Nanobody design against a Bacillus PqqD family protein

Target, a PqqD family protein from Bacillus: MDISVNKDVIVYEENNEIILVNMIKNNFYALDHTGSEIWKKIELLSEVTKIIDSIFQEFDGEREVIKNEIMDFIFNLEKAGVIEIDK

Starting nanobody, numbered sequentially along its chain: EVQLVESGGGVVQPGRSLRLSCAASGFTISSYSMHWVRQAPGKGLEWIGNIDTGGNTNYNPSLKSLVTISRDDSTNTLYLQMNSLRAEDTAIYYCARAEYGVSIDIESADSWGKGTLVTVSS

A model of the two together, with the target as the first chain:
């Protein structure tokens, strides 16, 4: 499952806080620390399995719990028009 | 009922300063990350900055030297101070209440004010 950032989205980062603005949908999305770390993995890795593996290496917890939280985060970003998911 | 009401907009000359207010009701502004955004005619949204629950401010790097965000918890009011105004600062200015991980849509308006127009014109 491949992820691309929608080209109409502007990313603002200041003091390790990330703000995502969709210029077409006129919305914005503020990320907390955990969400900002997942976002950086999305930008770097662009592939869902690689993102889950990378987060699992860095965070304590069961893989299925981490997978579900990451998938929920990714689907919420898609719903907000921030990313596109390619099957 | 949650409401956000911006005020203080108007026509100003280049080089002048302007302070915008955002009066909040139905919630306590110090309990949320409060944001200013703007939209110039024919342009997309531009994030200006925020003040978080701890009182820390963050700014769009391109605007950081020109703006200051503050809040007055006793009046439940958010402020945006803008200095050295330029024609490109002409926009509708909005305040917004953010929850992390929640999309803040202009049409989903209980987290978003109706805006105040600033026109910078000689």
């Amino acid at each position: 499952m491949d992820i691309s950032v929608n080209k109409d989205v502007i990313v603002y980062e200041e003091n390790n806080e990330i703000i995502l603005v969709n210029m077409i949908k006129n919305n914005f999305y503020a990320l907390d620390h955990t969400g900002s770390e997942i976002w950086k993995k999305i930008e770097l890795l662009s592939e869902v399995t690689k993102i889950i593996d990378s987060i699992f290496q860095e965070f304590d917890g069961e893989r299925e719990v981490i997978k579900n939280e990451i998938m929920d985060f990714i689907f919420n970003l898609e719903k907000a028009g921030v990313i596109e998911i390619d099957k | 009922e949650v409401q956000l009401v911006e005020s203080g907009g108007g026509v100003v000359q280049p080089g002048r300063s302007l302070r915008l207010s955002c009066a909040a009701s139905g919630f306590t502004i110090s309990s949320y990350s409060m944001h200013w955004v703007r939209q110039a005619p024919g342009k997309g949204l531009e994030w200006i900055g925020n003040i978080d629950t701890g009182g820390n401010t963050n700014y769009n790097p391109s605007l950081k030297s020109l703006v200051t965000i503050s809040r007055d918890d006793s009046t439940n009011t958010l402020y945006l101070q803008m200095n050295s105004l330029r024609a490109e600062d002409t926009a509708i200015y909005y305040c917004a209440r953010a929850e992390y991980g929640v999309s803040i849509d202009i049409e989903s308006a209980d987290s978003w004010g109706k805006g105040t127009l600033v026109t910078v014109s000689s």

All structures and outcomes described here are computed predictions, unverified by experiment.

Round 1. The change p.Ser103Ala alters a serine in the binder's CDR3 loop that hydrogen-bonds to target Asn27 and touches Tyr29. Once it is introduced, the binder is predicted to be neither tighter nor weaker, and the start remains the working design. Alanine keeps only the Tyr29 contact, suggesting that the hydrogen bond is dispensable.

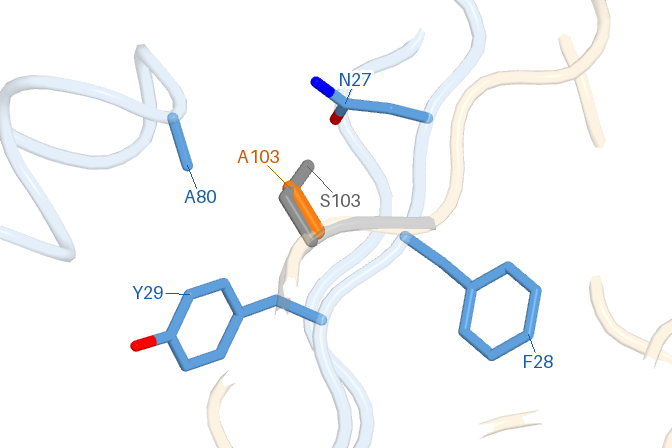
The p.Ser103Ala site, with the old side chain gray, the new one orange, and target Asn27, Phe28 and Tyr29 blue. Each close-up shows one of several predicted models, with close polar atoms joined by dashes; the text follows the consensus of the predictions, so the two can differ.

Round 2. Here p.Ser103Tyr replaces the same serine, while p.Ile106Gln replaces a residue that touches target Asn26 and bonds to its backbone. Once both are made, the modelled interaction is undermined. Neither new residue can be placed reliably, so contacts offer no explanation.

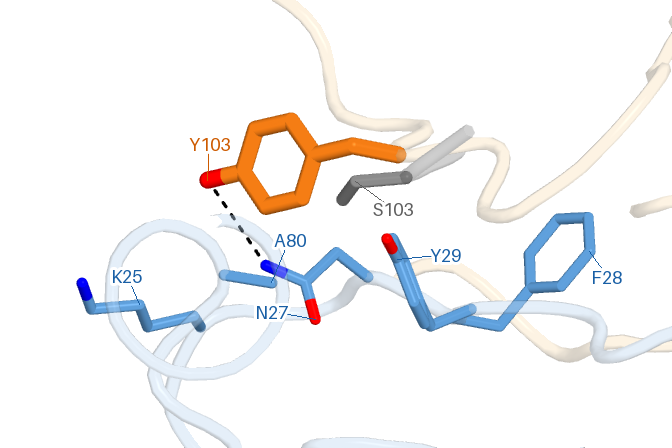
The p.Ser103Tyr site with target Asn27, Phe28 and Tyr29.

Round 3. The pair p.Ala98Phe and p.Tyr100Arg alters CDR3 where alanine meets target Phe28 and tyrosine covers target Ala30, Leu31 and Asp32. Together they push predicted binding downward. No dependable pose emerges, and the effects of bulk and charge cannot be separated.

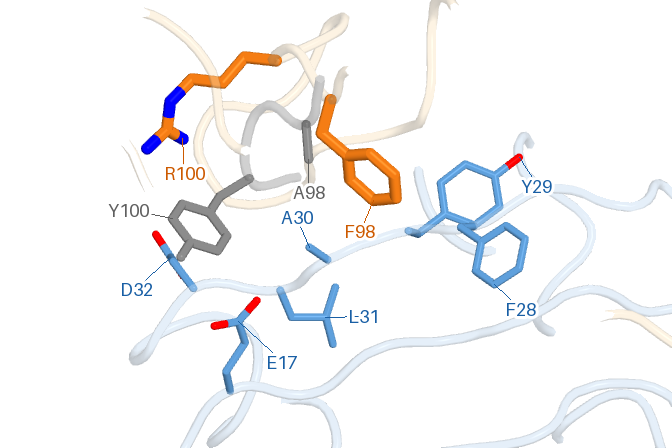
Changes p.Ala98Phe and p.Tyr100Arg with target Phe28, Ala30 and Asp32.

Round 4. The changes p.Ile104Phe and p.Ile106Thr replace isoleucines whose backbones pair with target Phe28 and Asn26, respectively. Carrying both, the binder is expected to bind far worse than the working design. Its placement is too uncertain to reveal why.

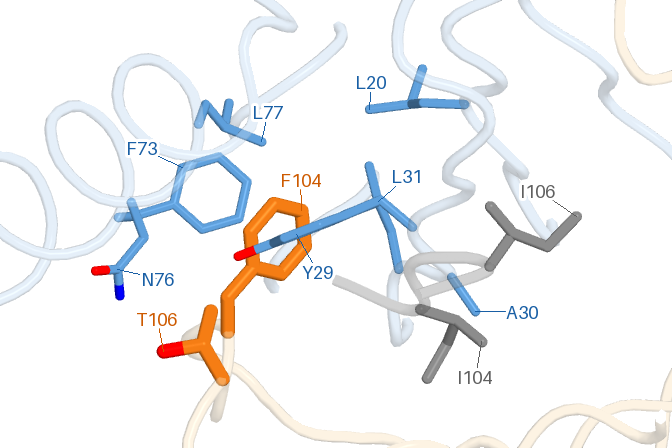
Changes p.Ile104Phe and p.Ile106Thr, laid onto the earlier pose, with target Tyr29, Leu31 and Phe73.

Round 5. The changes p.Ala98Leu and p.Asp105Phe replace the alanine beside target Phe28 and an aspartate hydrogen-bonded to target Asn27. Once they are introduced, the binder is predicted to be much tighter and becomes the working design. The pose shifts. Binder Leu98 spans target Phe28 and Ala30, while binder Phe105 pairs backbones with target Asp32 and settles against the helical residues Thr34, Gly35, Ile38, Glu69 and Phe73. Burying more nonpolar surface probably helps, though this round isolates neither change.

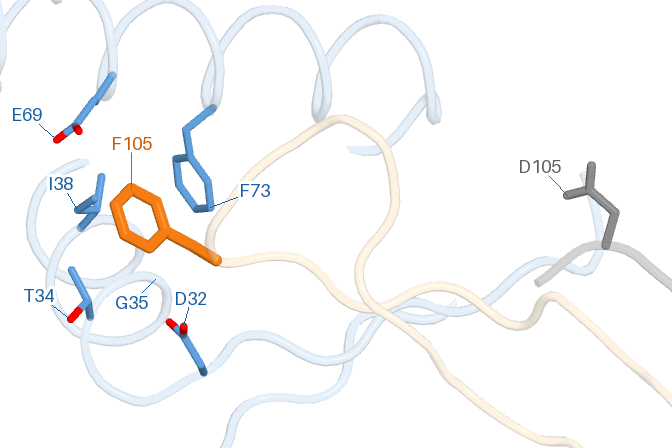
The p.Asp105Phe site, with the old binder laid onto the new pose, near target Asp32, Ile38 and Phe73.

Round 6. The changes p.His35Asn in CDR1 and p.Ala109Tyr in CDR3 affect residues that both touch target Phe28. Once they are made, the predicted interaction is severely undermined. Crowding around that ring is conceivable, but there is no trustworthy pose to show it.

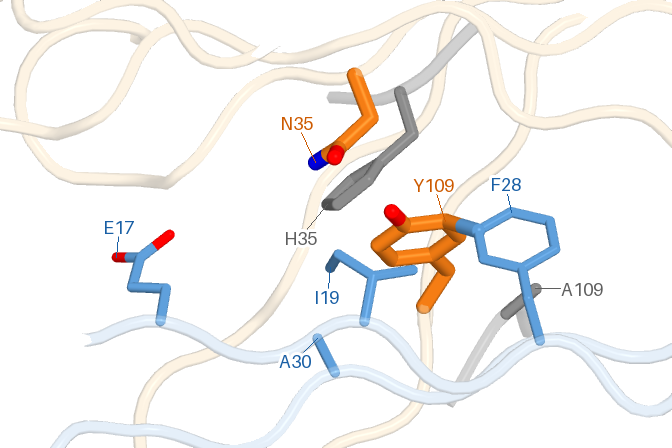
Changes p.His35Asn and p.Ala109Tyr with target Ile19, Phe28 and Ala30.

Round 7. The change p.Tyr100Phe removes the hydroxyl from a tyrosine that touches and hydrogen-bonds to target Asp32. Basically, it leaves predicted binding where it was, and it is not kept. The ring still rests against Asp32, so the lost bond seems to contribute little.

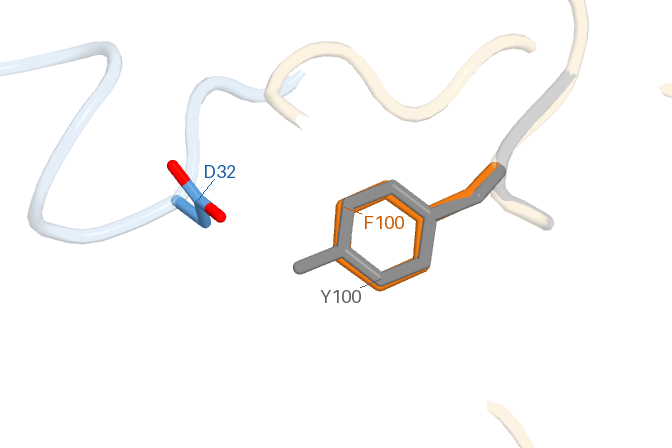
The p.Tyr100Phe site with target Asp32.

Round 8. The changes p.Ser103Gly and p.Phe105Asp remove a side chain now touching target Asn76 and the ring lodged against the target's helices. Carrying both, the binder is predicted to bind worse than the working design. Glycine only grazes target Asp32, and the new aspartate retains just a backbone hydrogen bond to that residue. Lost aromatic packing is a likely cause, although glycine may also loosen the loop.

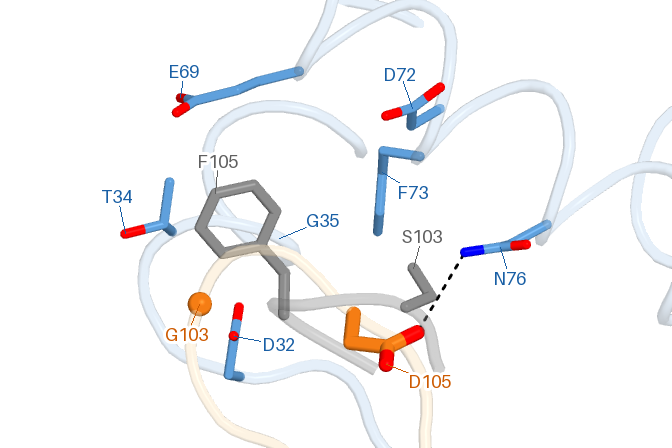
Changes p.Ser103Gly and p.Phe105Asp with target Asp32, Phe73 and Asn76.

Round 9. The change p.Leu98Ile moves the branch point of the side chain spanning target Phe28 and Ala30. Once it is introduced, the binder is predicted to be much weaker. Isoleucine reaches only Phe28, and binder Phe105 loses its backbone pairing with target Asp32. Since the two side chains are equal in size, shape probably matters, with branching near the backbone perhaps displacing the loop.

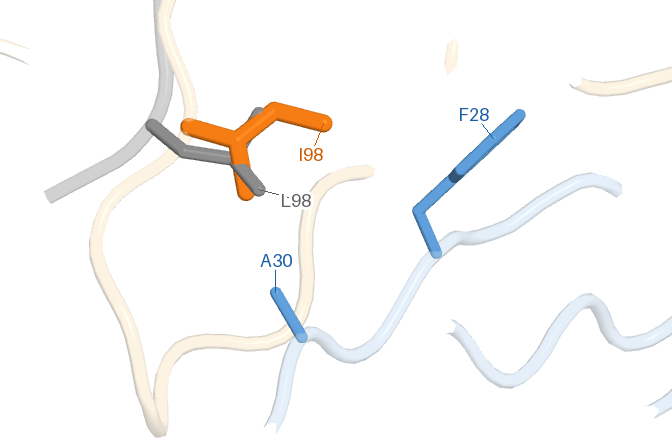
The p.Leu98Ile site with target Phe28 and Ala30.

Round 10. The change p.Phe105Tyr adds a hydroxyl to the ring beside target Ile38, Glu69 and Phe73. Once it is made, the modelled interaction is preserved, and the working design stands. Tyrosine keeps most of the packing and hydrogen-bonds to Glu69. That bond may merely repay the cost of stripping water from the polar groups.

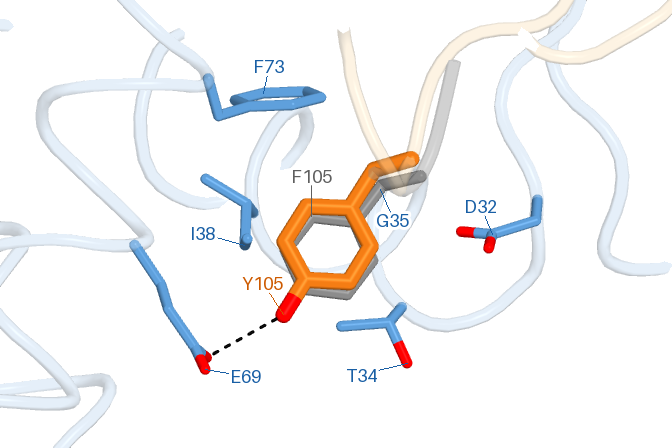
The p.Phe105Tyr site with target Ile38, Glu69 and Phe73.

Round 11. The change p.Ile106Trp enlarges a residue now lying against target Tyr29, Leu31, Phe73 and Leu77. It pushes predicted binding neither up nor down and is not kept. Tryptophan also reaches target Asn76 and Ala80, but binder Ser103 and Phe105 give up contacts, possibly cancelling the gain.

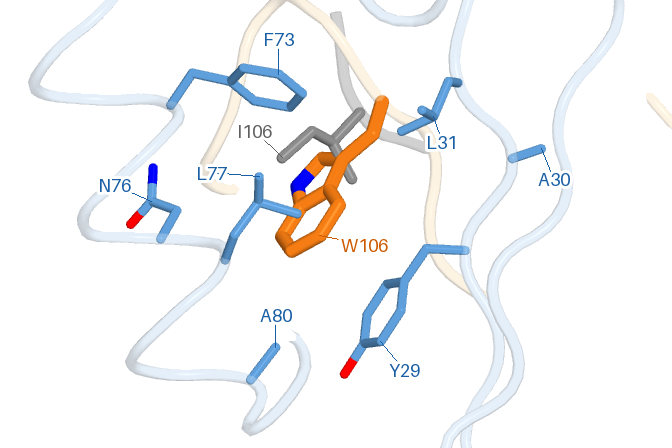
The p.Ile106Trp site with target Tyr29, Phe73, Leu77 and Ala80.

Round 12. The changes p.Ser103Glu and p.Ser108Val replace serines touching target Asn76 and Tyr29, respectively. Carrying both, the binder is expected to bind better and becomes the working design. Each new residue keeps the same partner, and binder Ile104 gains contact with target Asp72 and Phe73. Valine may suit the aromatic surface better, or the loop may sit more snugly, but neither change can be credited alone.

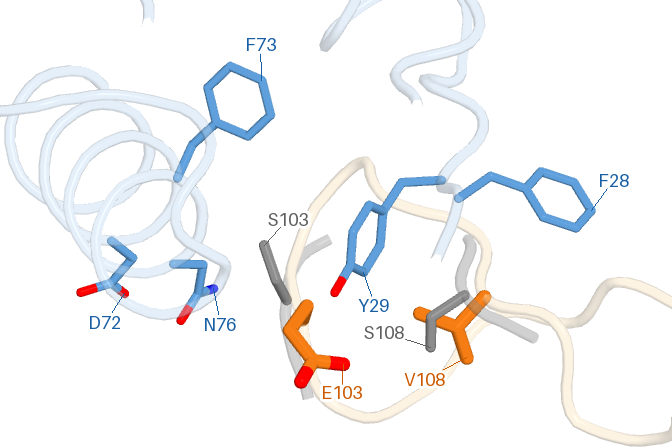
Changes p.Ser103Glu and p.Ser108Val with target Tyr29, Phe73 and Asn76.

Round 13. The change p.Leu98Trp puts a double ring where leucine meets target Phe28 and Ala30. Once it is introduced, the binder is computed to be far weaker. Tryptophan touches only Phe28, which loses contact with binder His35, Ala96 and Ala109. The bulky ring probably pries this cluster apart.

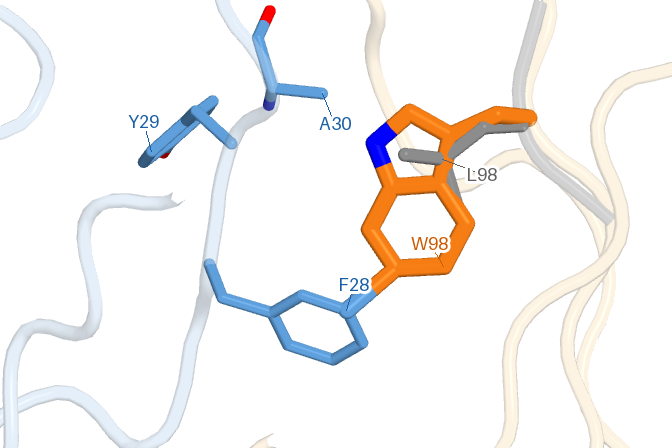
The p.Leu98Trp site with target Phe28, Tyr29 and Ala30.

Round 14. The reversions p.Glu103Ser and p.Phe105Asp replace the glutamate at target Asn76 and the ring against the target's helices. Once they are made, the predicted interaction is badly undermined. Serine scarcely reaches the target, while aspartate loses contact with target Gly35, Ile38 and Glu69 and sits near the negative Asp32. Repulsion plausibly compounds the lost packing.

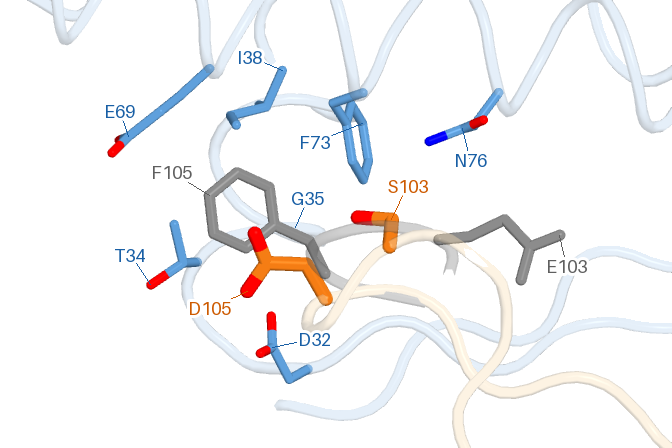
Changes p.Glu103Ser and p.Phe105Asp with target Asp32, Ile38 and Asn76.

Round 15. The change p.Tyr59Trp alters a CDR2 residue skimming target Glu14, and p.Glu107Arg replaces a glutamate that pairs backbones with target Ala30 near the like-charged Glu17. Together they push predicted binding downward. Tryptophan stays peripheral and arginine forms a salt bridge with target Glu17, but binder Lys64 loses its bridge to target Glu14, and binder Tyr100 leaves target Asp32. These losses may outweigh the new attraction.

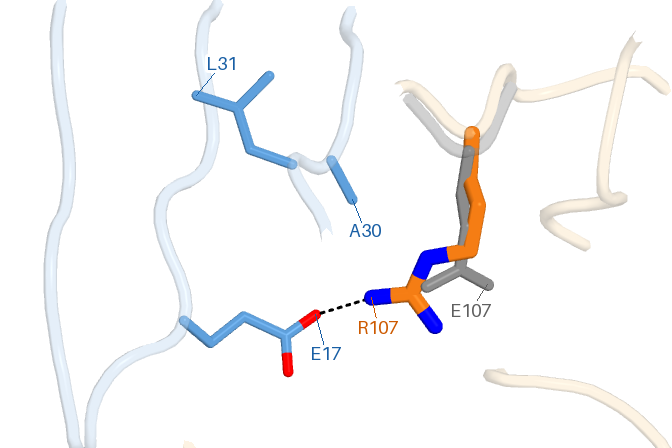
The p.Glu107Arg site with target Glu17, Ala30 and Leu31.

Round 16. The change p.Glu107Gly removes that same side chain from beside target Glu17 and Ala30. Carrying it, the binder is predicted to bind better and becomes the working design. The backbone bond to Ala30 survives, while the like charge near Glu17 disappears. Relieving repulsion without adding bulk is the likely benefit.

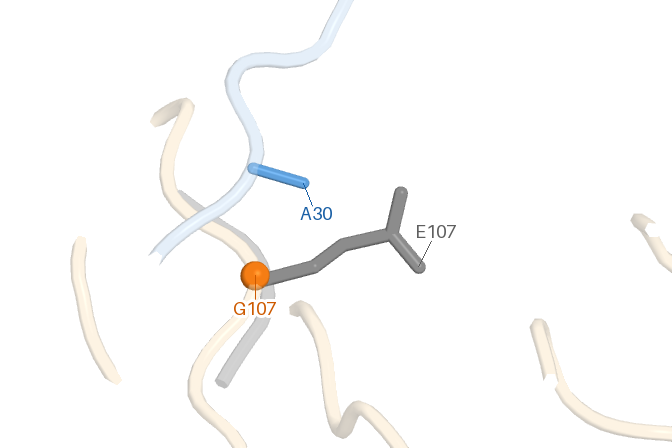
The p.Glu107Gly site with target Ala30.

Round 17. The changes p.Ala96Asp and p.Ile104Tyr replace an alanine against target Phe28 and an isoleucine along target Glu69, Asp72 and Phe73. Once they are introduced, the binder is expected to be much weaker. Aspartate still meets Phe28, and tyrosine loses the Glu69 contact. Burying a carboxylate beside a nonpolar ring is probably costly, though either change could be responsible.

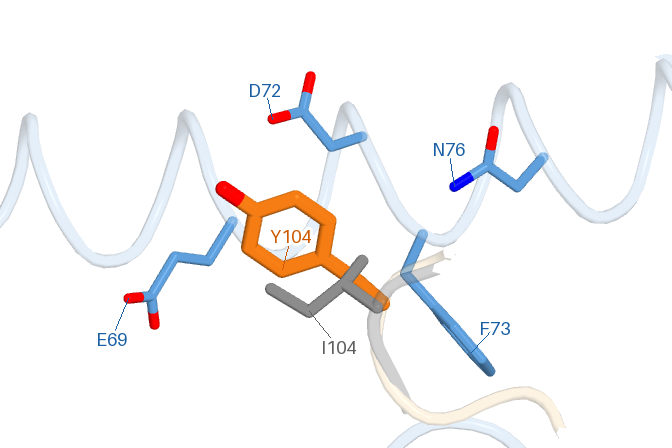
The p.Ile104Tyr site with target Glu69, Asp72 and Phe73.

Round 18. The changes p.Tyr100Pro and p.Phe105Asp replace rings that both touch target Asp32, the second also meeting the helices. Once they are made, the modelled interaction is greatly undermined. Proline makes no lasting contact and aspartate merely brushes the target, suggesting that this stretch of CDR3 loses its hold.

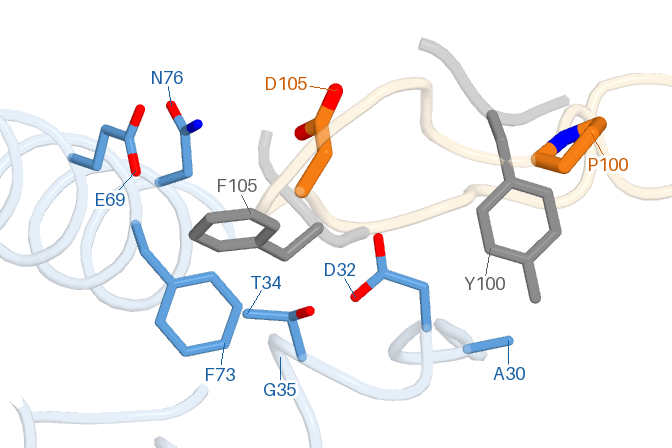
Changes p.Tyr100Pro and p.Phe105Asp with target Ala30, Asp32 and Phe73.

Round 19. The change p.His35Met replaces the CDR1 histidine against target Phe28. Basically, it pushes predicted binding downward. Methionine still touches that ring, but the binder's framework Leu45 loses target Val21, Asn26 and Asn27, hinting that the nanobody seats differently.

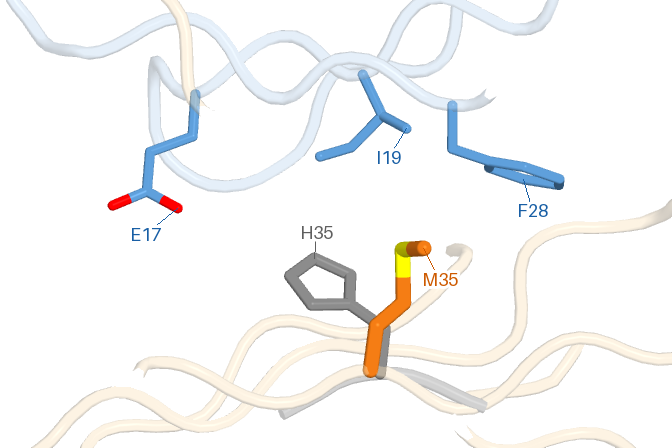
The p.His35Met site with target Glu17, Ile19 and Phe28.

The best design overall comes from round 16 and is predicted to bind far better than the start, with a confidently modelled interface. It carries p.Ala98Leu, p.Ser103Glu, p.Asp105Phe, p.Glu107Gly and p.Ser108Val.

Final sequence: EVQLVESGGGVVQPGRSLRLSCAASGFTISSYSMHWVRQAPGKGLEWIGNIDTGGNTNYNPSLKSLVTISRDDSTNTLYLQMNSLRAEDTAIYYCARLEYGVEIFIGVADSWGKGTLVTVSS

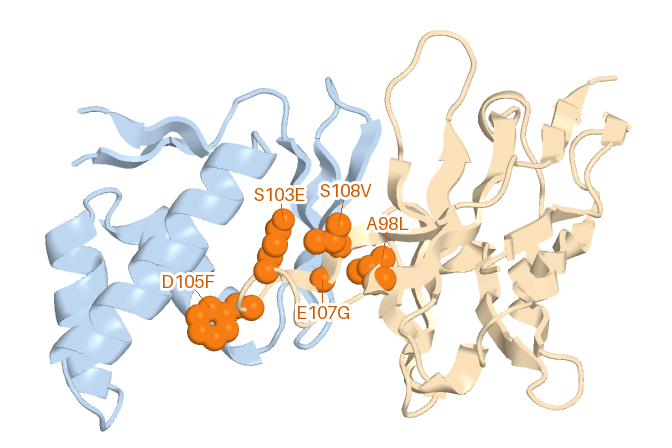
The final complex, with the target pale blue, the binder pale orange and the changed side chains as orange spheres.

The predictions favor a binder that covers two largely nonpolar areas of this target. The first is target Phe28, surrounded by binder His35, Ala96, Leu98 and Ala109 together with framework Val37, Trp47 and Trp112. The fit here appears exacting. Position 98 favors leucine over isoleucine or tryptophan, and position 35 favors histidine over methionine. Paired changes suggest keeping positions 96 and 109 small and uncharged.

The second area is the target's helical surface around Ile38 and Phe73. It favors an aromatic ring, phenylalanine or tyrosine, at binder position 105, flanked by isoleucine at 104 and a hydrophobic residue such as isoleucine or tryptophan at 106. Binder Glu103 and Val108 are favored as a pair, and either tyrosine or phenylalanine serves at 100. The predictions also favor keeping the backbone bonds to target Ala30 and Asp32, with glycine at binder position 107. They argue against acidic side chains at 105 and 107, near target Asp32 and Glu17, and against counting on an added hydrogen bond or salt bridge when existing contacts are lost along with it.